# Nanobody swaps against a bacterial starvation-inducible DNA-binding protein

The target is the starvation-inducible DNA-binding protein from Bacteria, and the binder is a nanobody; each chain is numbered sequentially from its first residue.

Target sequence: MKISIGLDAKQIKDNVKALSVLLADEHILYTKTRNAHWNVEGADFHAMHVFFESQYDELEEIIDEVAERIRQLGQMAPGSLKDFVQLTRLSERKLSKNDSQSFIKALLEDQESVISYIREVVAKMDDSKDFGTEDFLVGLLEKHEKMAWMLRAHL
Starting nanobody, the first lead: QVQLQESGGGLVQAGDSLRLSCAASGRTDDIFSMGWFRQAPGKEREFVAGILLETGKIHYADFVKGRFTISRDNVKNTVYLQMNSLKPEDTAVYYCAASEGVYSIDEEEYLEYWGQGTQVTVSS

A model of the two together, with the target as the first chain:
């Protein structure tokens, strides 16, 4: 689909590639956070169950926003689990323990990976006219940094 | 426009190794992914291995079972397939393929650019 929003095709392609990788990472992180919500065990179960829910609720909103930004740039968003598994930079290793500390450490590592990736993408946009995507990504960076802080505070 | 050129095929005996190369030229900065497919006589073309150039993430078909390794040389815009412990069933024409899109690398309908193919024949 051709759009006319003041960006050339290369700028759109580059940004959509980065957003597509991010979208996959967000889905994987979302799924792992739901896994923690379902499977955490321990005396802190209720608190962790509620906490992980608040985390994946935030990720659900982020997922929708990332996919819609791709659409706003005139491109189709990847939308299959196969695509997300192939695109993601995150790993899906099974944890040896189901305690809250184990889940929190794994999720924090993923959050910090996503934060670093977003920062790397924004840094490459030095002469880009796509101020909208840049501002969007900086907003996501702040959200993820808050989510990471909340995880880290449990350690 | 992207052109892909394979090399390194040949006739070998079971148990031998071969290294295939795929050199990309043209507008190579548009490429998101590159990979290898193969087609044995009378069979459909099947995915072997792929790499996402943006992130370096690698994917293998199940039948590879650690015998094949995909790698890249960004300086030369070249992707390699190292094939070890070759079996007669690996006999096929091996194709390099590439895509600008972010969709599944292992489905040939999503790959826009194809090389001419290089024959690999493994005798028993």

Every structure and binding outcome here comes from a computer model's prediction, not from a laboratory measurement.

## Trial 1: Asp29 to Gln and Tyr103 to Leu

Problem: Two binder residues change in the starting design: Asp29 in CDR1 to Gln, and Tyr103 in CDR3 to Leu. Compare this variant with the current lead: which is predicted to bind the target more tightly?

Solution: Neither; the model rates them about equal, so the lead stays as it is. Tyr103 sits against target Pro78, and Leu103 does too, perhaps because both side chains offer a nonpolar surface. Residue 29 makes only slight contact near target Lys10 in either form. Two small contacts fade elsewhere, Lys57 against target Gln86 and Ser104 against target Lys82, without a visible cost.

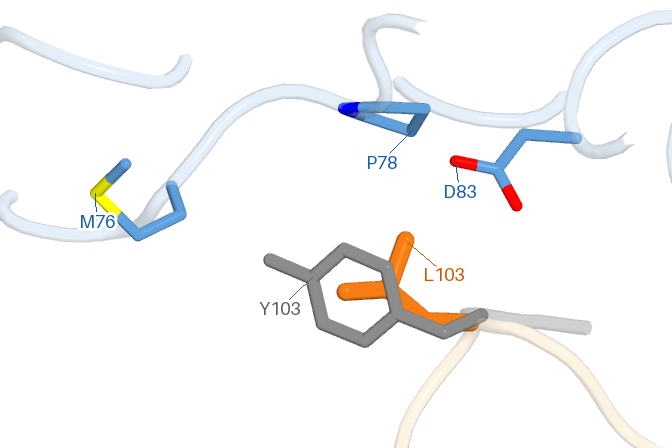
Tyr103 to Leu, with the old side chain in gray, the new one in orange and target residues Met76, Pro78 and Asp83 in blue. The close-ups each come from a single predicted structure, whose polar contacts are dashed; the discussion ignores those that don't recur across predictions.

## Trial 2: Ser104 to Tyr and Asp106 to Thr

Problem: Both swaps fall in CDR3 of the starting design, which is still the current lead. If Ser104 becomes Tyr and Asp106 becomes Thr, does predicted binding go down?

Solution: Yes, it drops, and the lead is kept. In the lead, Ser104 hydrogen-bonds to target Asp83 through both backbone and side chain, and Asp106 forms a salt bridge with target Lys82 and a hydrogen bond to target Gln86. The model finds no reliable placement for the variant. Thr carries no charge to pair with Lys82, a likely part of the loss, though the two swaps are not separated.

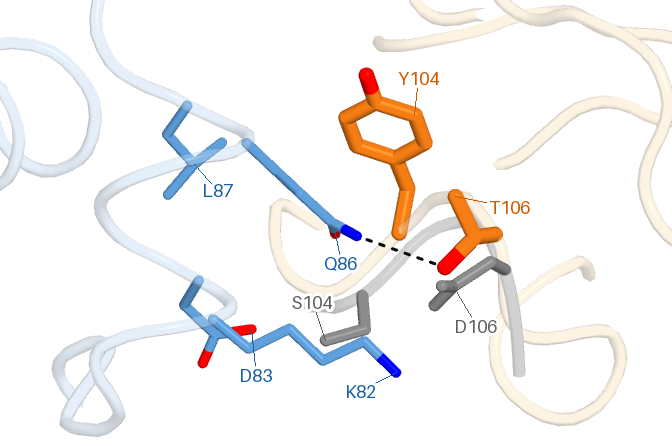
Ser104 to Tyr and Asp106 to Thr, beside target residues Lys82, Asp83, Gln86 and Leu87.

## Trial 3: Asp30 to Tyr, Phe32 to Tyr, Tyr103 to Phe and Asp106 to Ser

Problem: Four swaps go into the same lead, Asp30 and Phe32 in CDR1, Tyr103 and Asp106 in CDR3. Do they hurt or help the binder's predicted binding?

Solution: They hurt, badly, and none is carried forward. The lead has a backbone hydrogen bond from Asp30 to target Lys17, Phe32 against target Lys17 and Leu87, Tyr103 on target Pro78, and Asp106 paired with target Lys82. With all four changed, the predicted complex is no longer trustworthy. Ser, like Thr, cannot supply the negative charge facing Lys82, which may contribute; the trial cannot apportion the blame.

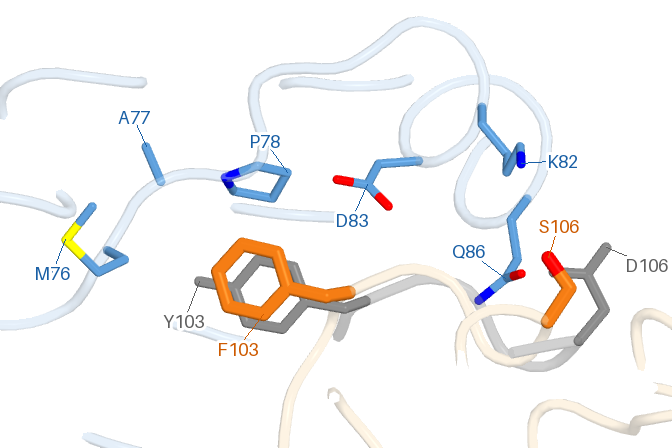
Tyr103 to Phe and Asp106 to Ser, with target residues Met76, Ala77, Pro78, Lys82, Asp83 and Gln86.

## Trial 4: Phe32 to Met, Lys57 to Gln, Glu100 to Arg and Asp106 to Gln

Problem: I'm planning to introduce one swap in CDR1 (Phe32 to Met), one in CDR2 (Lys57 to Gln) and two in CDR3 (Glu100 to Arg, Asp106 to Gln), all into the starting design. What happens to predicted binding?

Solution: It decreases sharply, and the lead stands. Glu100 forms a salt bridge with target Lys13, and Lys57 hydrogen-bonds through its side chain to the backbone of target Val85 and Thr88. The variant yields no dependable pose. Arg100 would set positive charge against positive Lys13, a plausible contributor among four simultaneous changes.

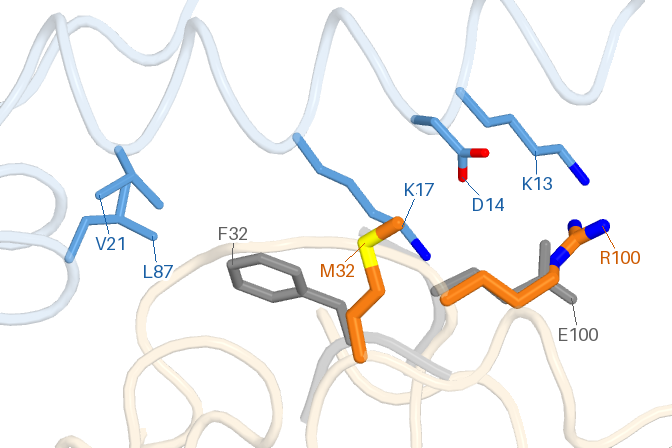
Phe32 to Met and Glu100 to Arg, laid onto the earlier design's pose, near target residues Lys13, Asp14, Lys17, Val21 and Leu87.

## Trial 5: Phe32 to Tyr and Tyr103 to Phe

Problem: A hydroxyl is added at Phe32 in CDR1 and another removed at Tyr103 in CDR3, again in the starting design. Which is predicted to bind more tightly, this variant or the current lead?

Solution: The lead does, by a wide margin. Its Phe32 rests on target Lys17 and Leu87, and its Tyr103 on target Pro78; for the variant, the model cannot settle either residue. The added polar hydroxyl at position 32 may suit the contact with Leu87 poorly, but the pair was tested together.

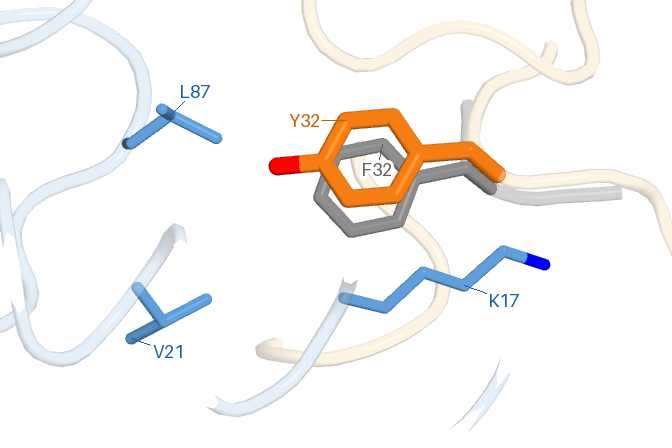
Phe32 to Tyr, with target residues Lys17, Val21 and Leu87.

## Trial 6: Phe32 to Leu and Lys57 to Asn

Problem: Phe32 in CDR1 becomes Leu and Lys57 in CDR2 becomes Asn, with the starting design still in the lead. Does predicted binding go down?

Solution: Yes, and by a lot; both swaps are dropped. Lys57 reaches the backbone of target Val85 and Thr88 and also lies against target Gln86, while Phe32 covers target Lys17 and Leu87. Neither set of contacts can be confirmed in the variant. Asn is much shorter than Lys, so it may not reach as far, though losing the ring at position 32 could matter as well.

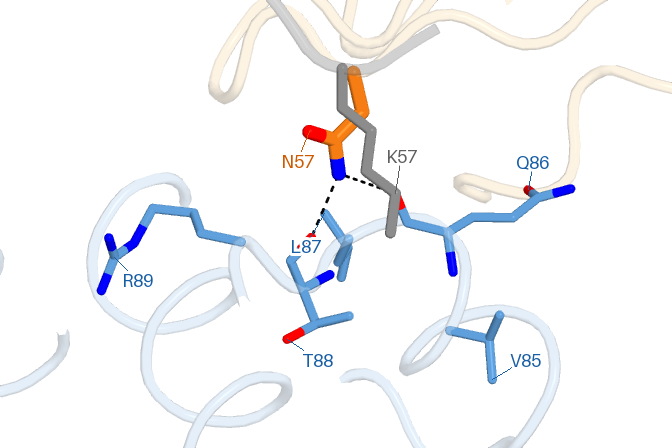
Lys57 to Asn, near target residues Val85, Gln86, Leu87, Thr88 and Arg89.

## Trial 7: Asp29 to Ser and Thr55 to Ile

Problem: The starting design takes Ser at Asp29 in CDR1 and Ile at Thr55 in CDR2. Does the pair hurt or help predicted binding?

Solution: Neither; the two designs come out about level, and the lead is unchanged. Ile55 touches target Val21 and Arg89 just as Thr55 does, and residue 29 still only grazes target Lys10. Lys57 gains a side-chain hydrogen bond to the backbone of target Gln86. The contacts do not show why that gain brings no advantage.

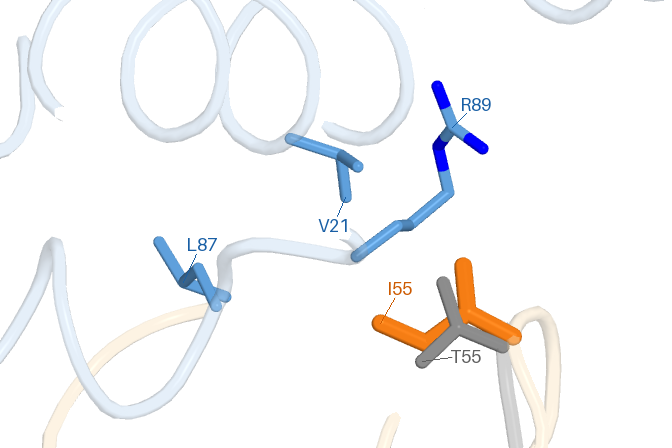
Thr55 to Ile, beside target residues Val21, Leu87 and Arg89.

## Trial 8: Glu54 to Leu, Ile58 to Thr, Ile105 to Leu and Glu107 to Asp

Problem: I'm planning to introduce two swaps in CDR2 (Glu54 to Leu, Ile58 to Thr) and two in CDR3 (Ile105 to Leu, Glu107 to Asp), in the starting design. What happens to predicted binding?

Solution: It stays put, roughly, so the lead holds. Glu54 has no steady partner, whereas Leu54 settles on target Lys17. Glu107 has a salt bridge with target Lys82 that Asp107 loses, perhaps because Asp is shorter. Position 105 keeps its backbone hydrogen bond to target Gln86, and position 58 touches nothing steadily in either form. The gain and the loss may offset each other.

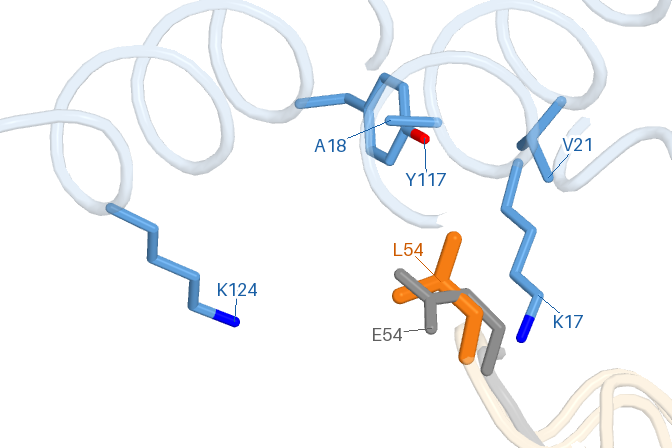
Glu54 to Leu, with target residues Lys17, Ala18, Val21, Tyr117 and Lys124.

## Trial 9: Glu54 to Leu and Tyr103 to Phe

Problem: Leu replaces Glu54 in CDR2 and Phe replaces Tyr103 in CDR3 of the starting design. Which is predicted to bind more tightly, the variant or the current lead?

Solution: The variant, which becomes the current lead with both swaps. Leu54 again rests on target Lys17, and Phe103 spreads its contact from target Pro78 alone to Met76, Ala77 and Pro78. Arg27 is also no longer close to target Lys13, a like charge. More nonpolar contact is a reasonable explanation, but the pair shares the credit.

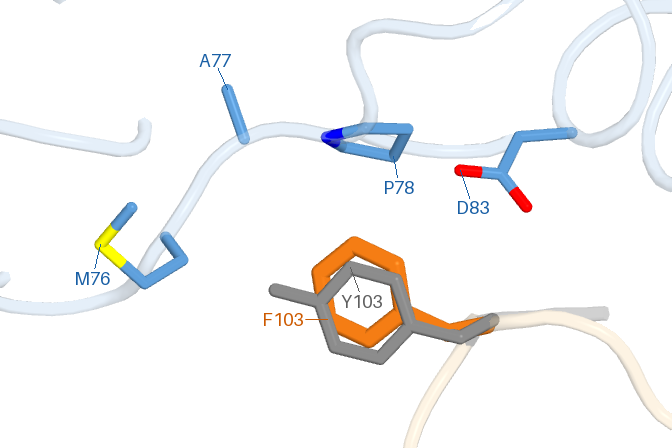
Tyr103 to Phe, near target residues Met76, Ala77, Pro78 and Asp83.

## Trial 10: Leu52 to Gln and Ser104 to Gly

Problem: The lead, now with Leu54 and Phe103, takes Gln at Leu52 in CDR2 and Gly at Ser104 in CDR3. Does predicted binding go down?

Solution: No, it holds about steady, and neither swap is kept. Gln52 stays against target Leu87 and adds a side-chain hydrogen bond to the backbone of target Gln86. In exchange, the backbone hydrogen bonds from residue 104 to target Asp83 and from Ile105 to target Gln86 disappear. These changes may cancel out.

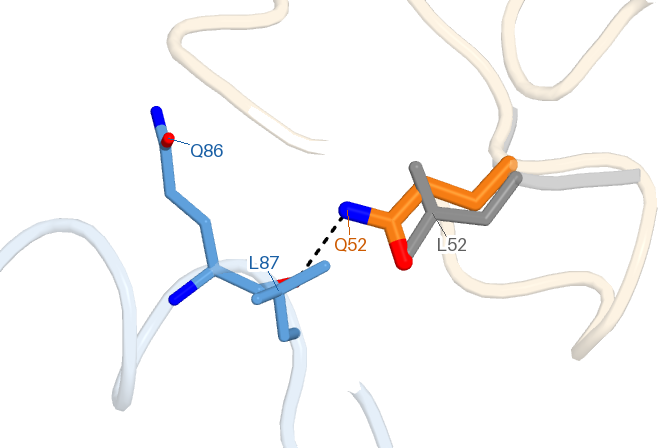
Leu52 to Gln, beside target residues Gln86 and Leu87.

## Trial 11: Ile31 to Leu and Glu108 to Ala

Problem: Ile31 in CDR1 becomes Leu and Glu108 in CDR3 becomes Ala, in the lead from trial 9. Do the swaps hurt or help predicted binding?

Solution: They help, and both join the current lead. Yet the contacts barely account for it: residue 31 only brushes target Lys17 before and after, and residue 108 has no steady contact either way. Asp29 gains a backbone hydrogen bond to target Lys10 while Ser104 loses its own to target Asp83. The cause remains open.

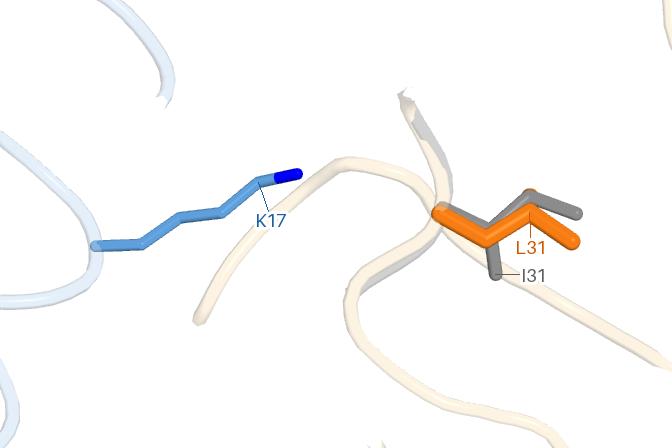
Ile31 to Leu, with target residue Lys17.

## Trial 12: Leu52 to Tyr and Lys57 to Tyr

Problem: I'm planning to introduce two Tyr residues in CDR2, at Leu52 and Lys57, into the lead from trial 11. What happens to predicted binding?

Solution: It falls heavily, and the lead stays. Leu52 sits on target Leu87, and Lys57 hydrogen-bonds to the backbone of target Val85 and Thr88. With Tyr at both places, the model offers no convincing arrangement. Two bulky rings may be too large for the space these side chains occupy, though which one does the harm is unknown.

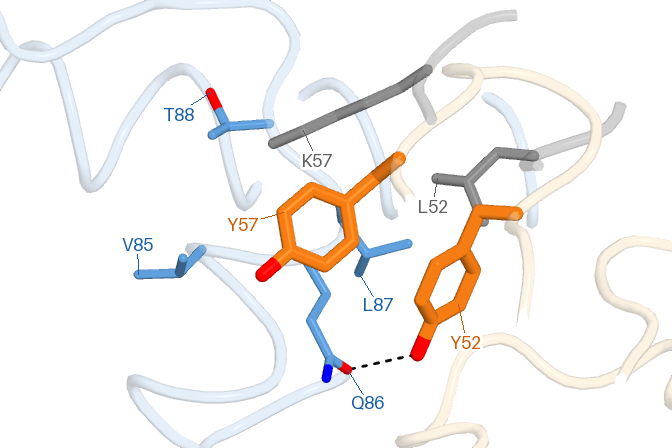
Lys57 to Tyr and Leu52 to Tyr, near target residues Val85, Gln86, Leu87 and Thr88.

## Trial 13: Leu31 to Phe, Phe32 to Ile, Phe103 to Leu and Ile105 to Gly

Problem: The same lead takes two swaps in CDR1 (Leu31 to Phe, Phe32 to Ile) and two in CDR3 (Phe103 to Leu, Ile105 to Gly). Which is predicted to bind more tightly, the variant or the lead?

Solution: The lead does, by a large margin. There, Phe32 covers target Lys17, Val21 and Leu87, and Phe103 covers Met76, Ala77 and Pro78; Leu31 and Ile105 have only slight contacts. The variant's pose is too uncertain to read. Losing both aromatic rings may weaken the nonpolar contact, but four swaps moved at once.

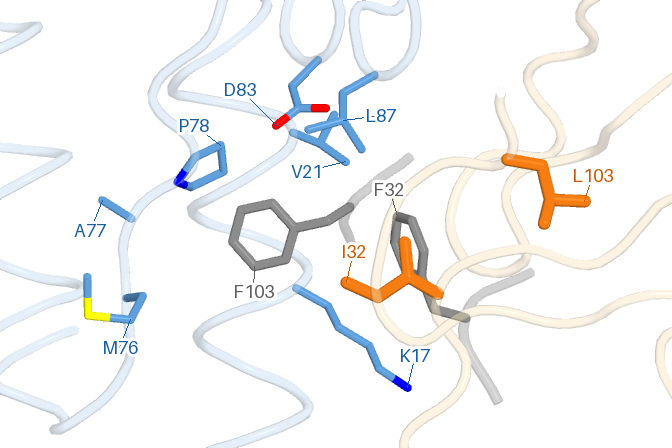
Phe32 to Ile and Phe103 to Leu, with target residues Lys17, Val21, Met76, Ala77, Pro78, Asp83 and Leu87.

## Trial 14: Phe32 to Pro, Thr55 to Ala, Glu100 to Leu and Val102 to Ile

Problem: Into the lead from trial 11 go Phe32 to Pro in CDR1, Thr55 to Ala in CDR2, and Glu100 to Leu and Val102 to Ile in CDR3. Does predicted binding go down?

Solution: Yes, steeply, and nothing is carried forward. The lead relies on Phe32 over target Lys17, Val21 and Leu87, Thr55 on Val21 and Arg89, Glu100 paired with Lys13, and Val102 on Lys17 and Ser20. None of this is confidently modelled in the variant. Leu100 has no charge to offer Lys13, one likely cost among several.

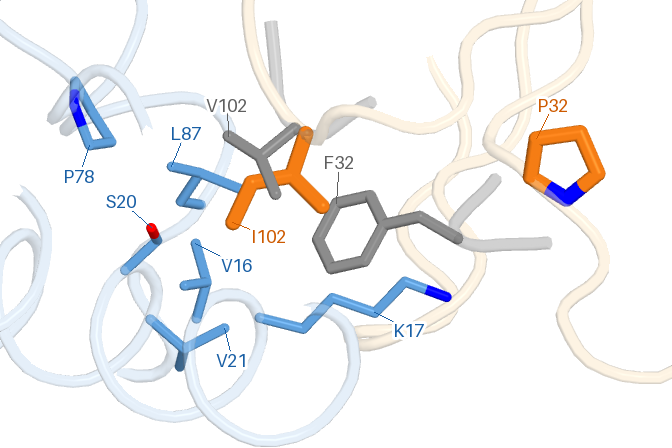
Val102 to Ile and Phe32 to Pro, beside target residues Val16, Lys17, Ser20, Val21, Pro78 and Leu87.

## Trial 15: Leu54 to Ile and Glu107 to Asp

Problem: The lead's Leu54 in CDR2 becomes Ile, and its Glu107 in CDR3 becomes Asp. Do these swaps hurt or help predicted binding?

Solution: They hurt, so Leu54 and Glu107 remain. Ile54 still rests on target Lys17, but Asp107 loses the salt bridge with target Lys82, as it does in trial 8. Asp29 also gives up its backbone hydrogen bond to target Lys10, while Val102 gains contact with target Pro78. The lost charge pair is a plausible reason, not an isolated one.

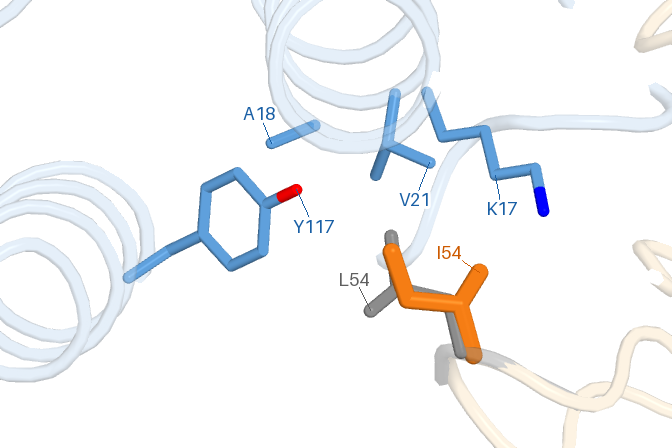
Leu54 to Ile, with target residues Lys17, Ala18, Val21 and Tyr117.

## Trial 16: Ile58 to Lys, Ser104 to Gly, Ile105 to Val and Leu111 to Met

Problem: I'm planning to introduce Ile58 to Lys in CDR2, and Ser104 to Gly, Ile105 to Val and Leu111 to Met in CDR3, into the lead from trial 11. What happens to predicted binding?

Solution: It increases, and all four swaps enter the lead. The visible gain is at position 105, where Ile only grazes target Gln86 and Val sits firmly against it. Gly104 keeps a slight contact with target Asp83, and positions 58 and 111 have no steady contact before or after. Val105 may help, but the contacts cannot credit it alone.

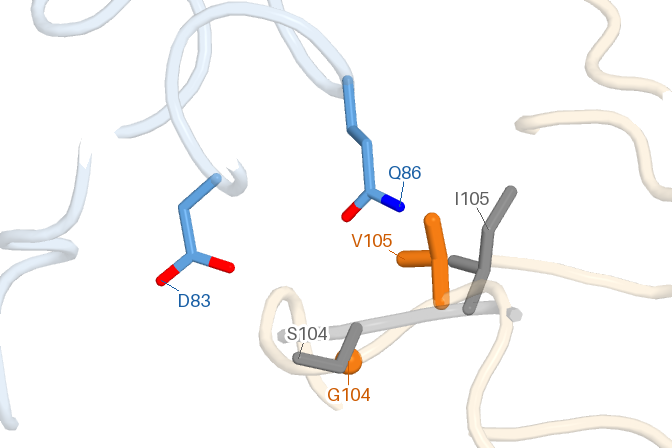
Ser104 to Gly and Ile105 to Val, near target residues Asp83 and Gln86.

## The overall best

The variant from trial 16 is the overall best, predicted to bind far better than the starting design. It carries Leu31, Leu54, Lys58, Phe103, Gly104, Val105, Ala108 and Met111.

Final nanobody sequence: QVQLQESGGGLVQAGDSLRLSCAASGRTDDLFSMGWFRQAPGKEREFVAGILLLTGKKHYADFVKGRFTISRDNVKNTVYLQMNSLKPEDTAVYYCAASEGVFGVDEAEYMEYWGQGTQVTVSS

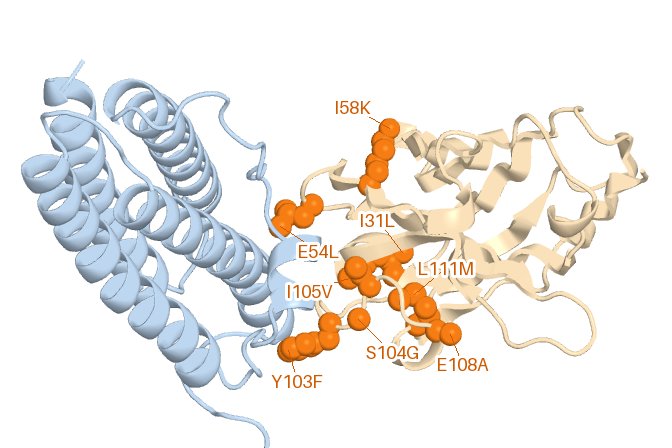
The whole final complex, with the target in pale blue, the binder in pale orange and the side chains that differ from the start as orange spheres.

## What this target wants from a binder

The predictions favor a nonpolar binder surface flanked by negative charges. Phe32 is the central aromatic contact, over target Lys17, Val21 and Leu87. Tyr, Met, Leu, Ile and Pro there all appear in variants that fall badly, though always alongside other swaps. Position 103 favors Phe against target Met76, Ala77 and Pro78; Leu is tolerated in one pairing. Leu54 adds contact with target Lys17, and Val105 with Gln86.

The target's lysines call for acids: Glu100 for Lys13, and Asp106 and Glu107 for Lys82. Avoid neutral or positive replacements at 100 and neutral ones at 106. Asp at 107 loses its salt bridge both times, with a drop in only one of the two trials.

Keep Lys57, whose side chain reaches the target backbone at Val85 and Thr88; Gln, Asn and Tyr all accompany large losses. Position 52 accepts Leu or Gln, while Tyr is doubtful. Position 104 appears to favor something small, Ser or Gly, over Tyr. Position 29 tolerates change, and positions 31, 58, 108 and 111 touch the target little or not at all, so their part in the gains remains unexplained.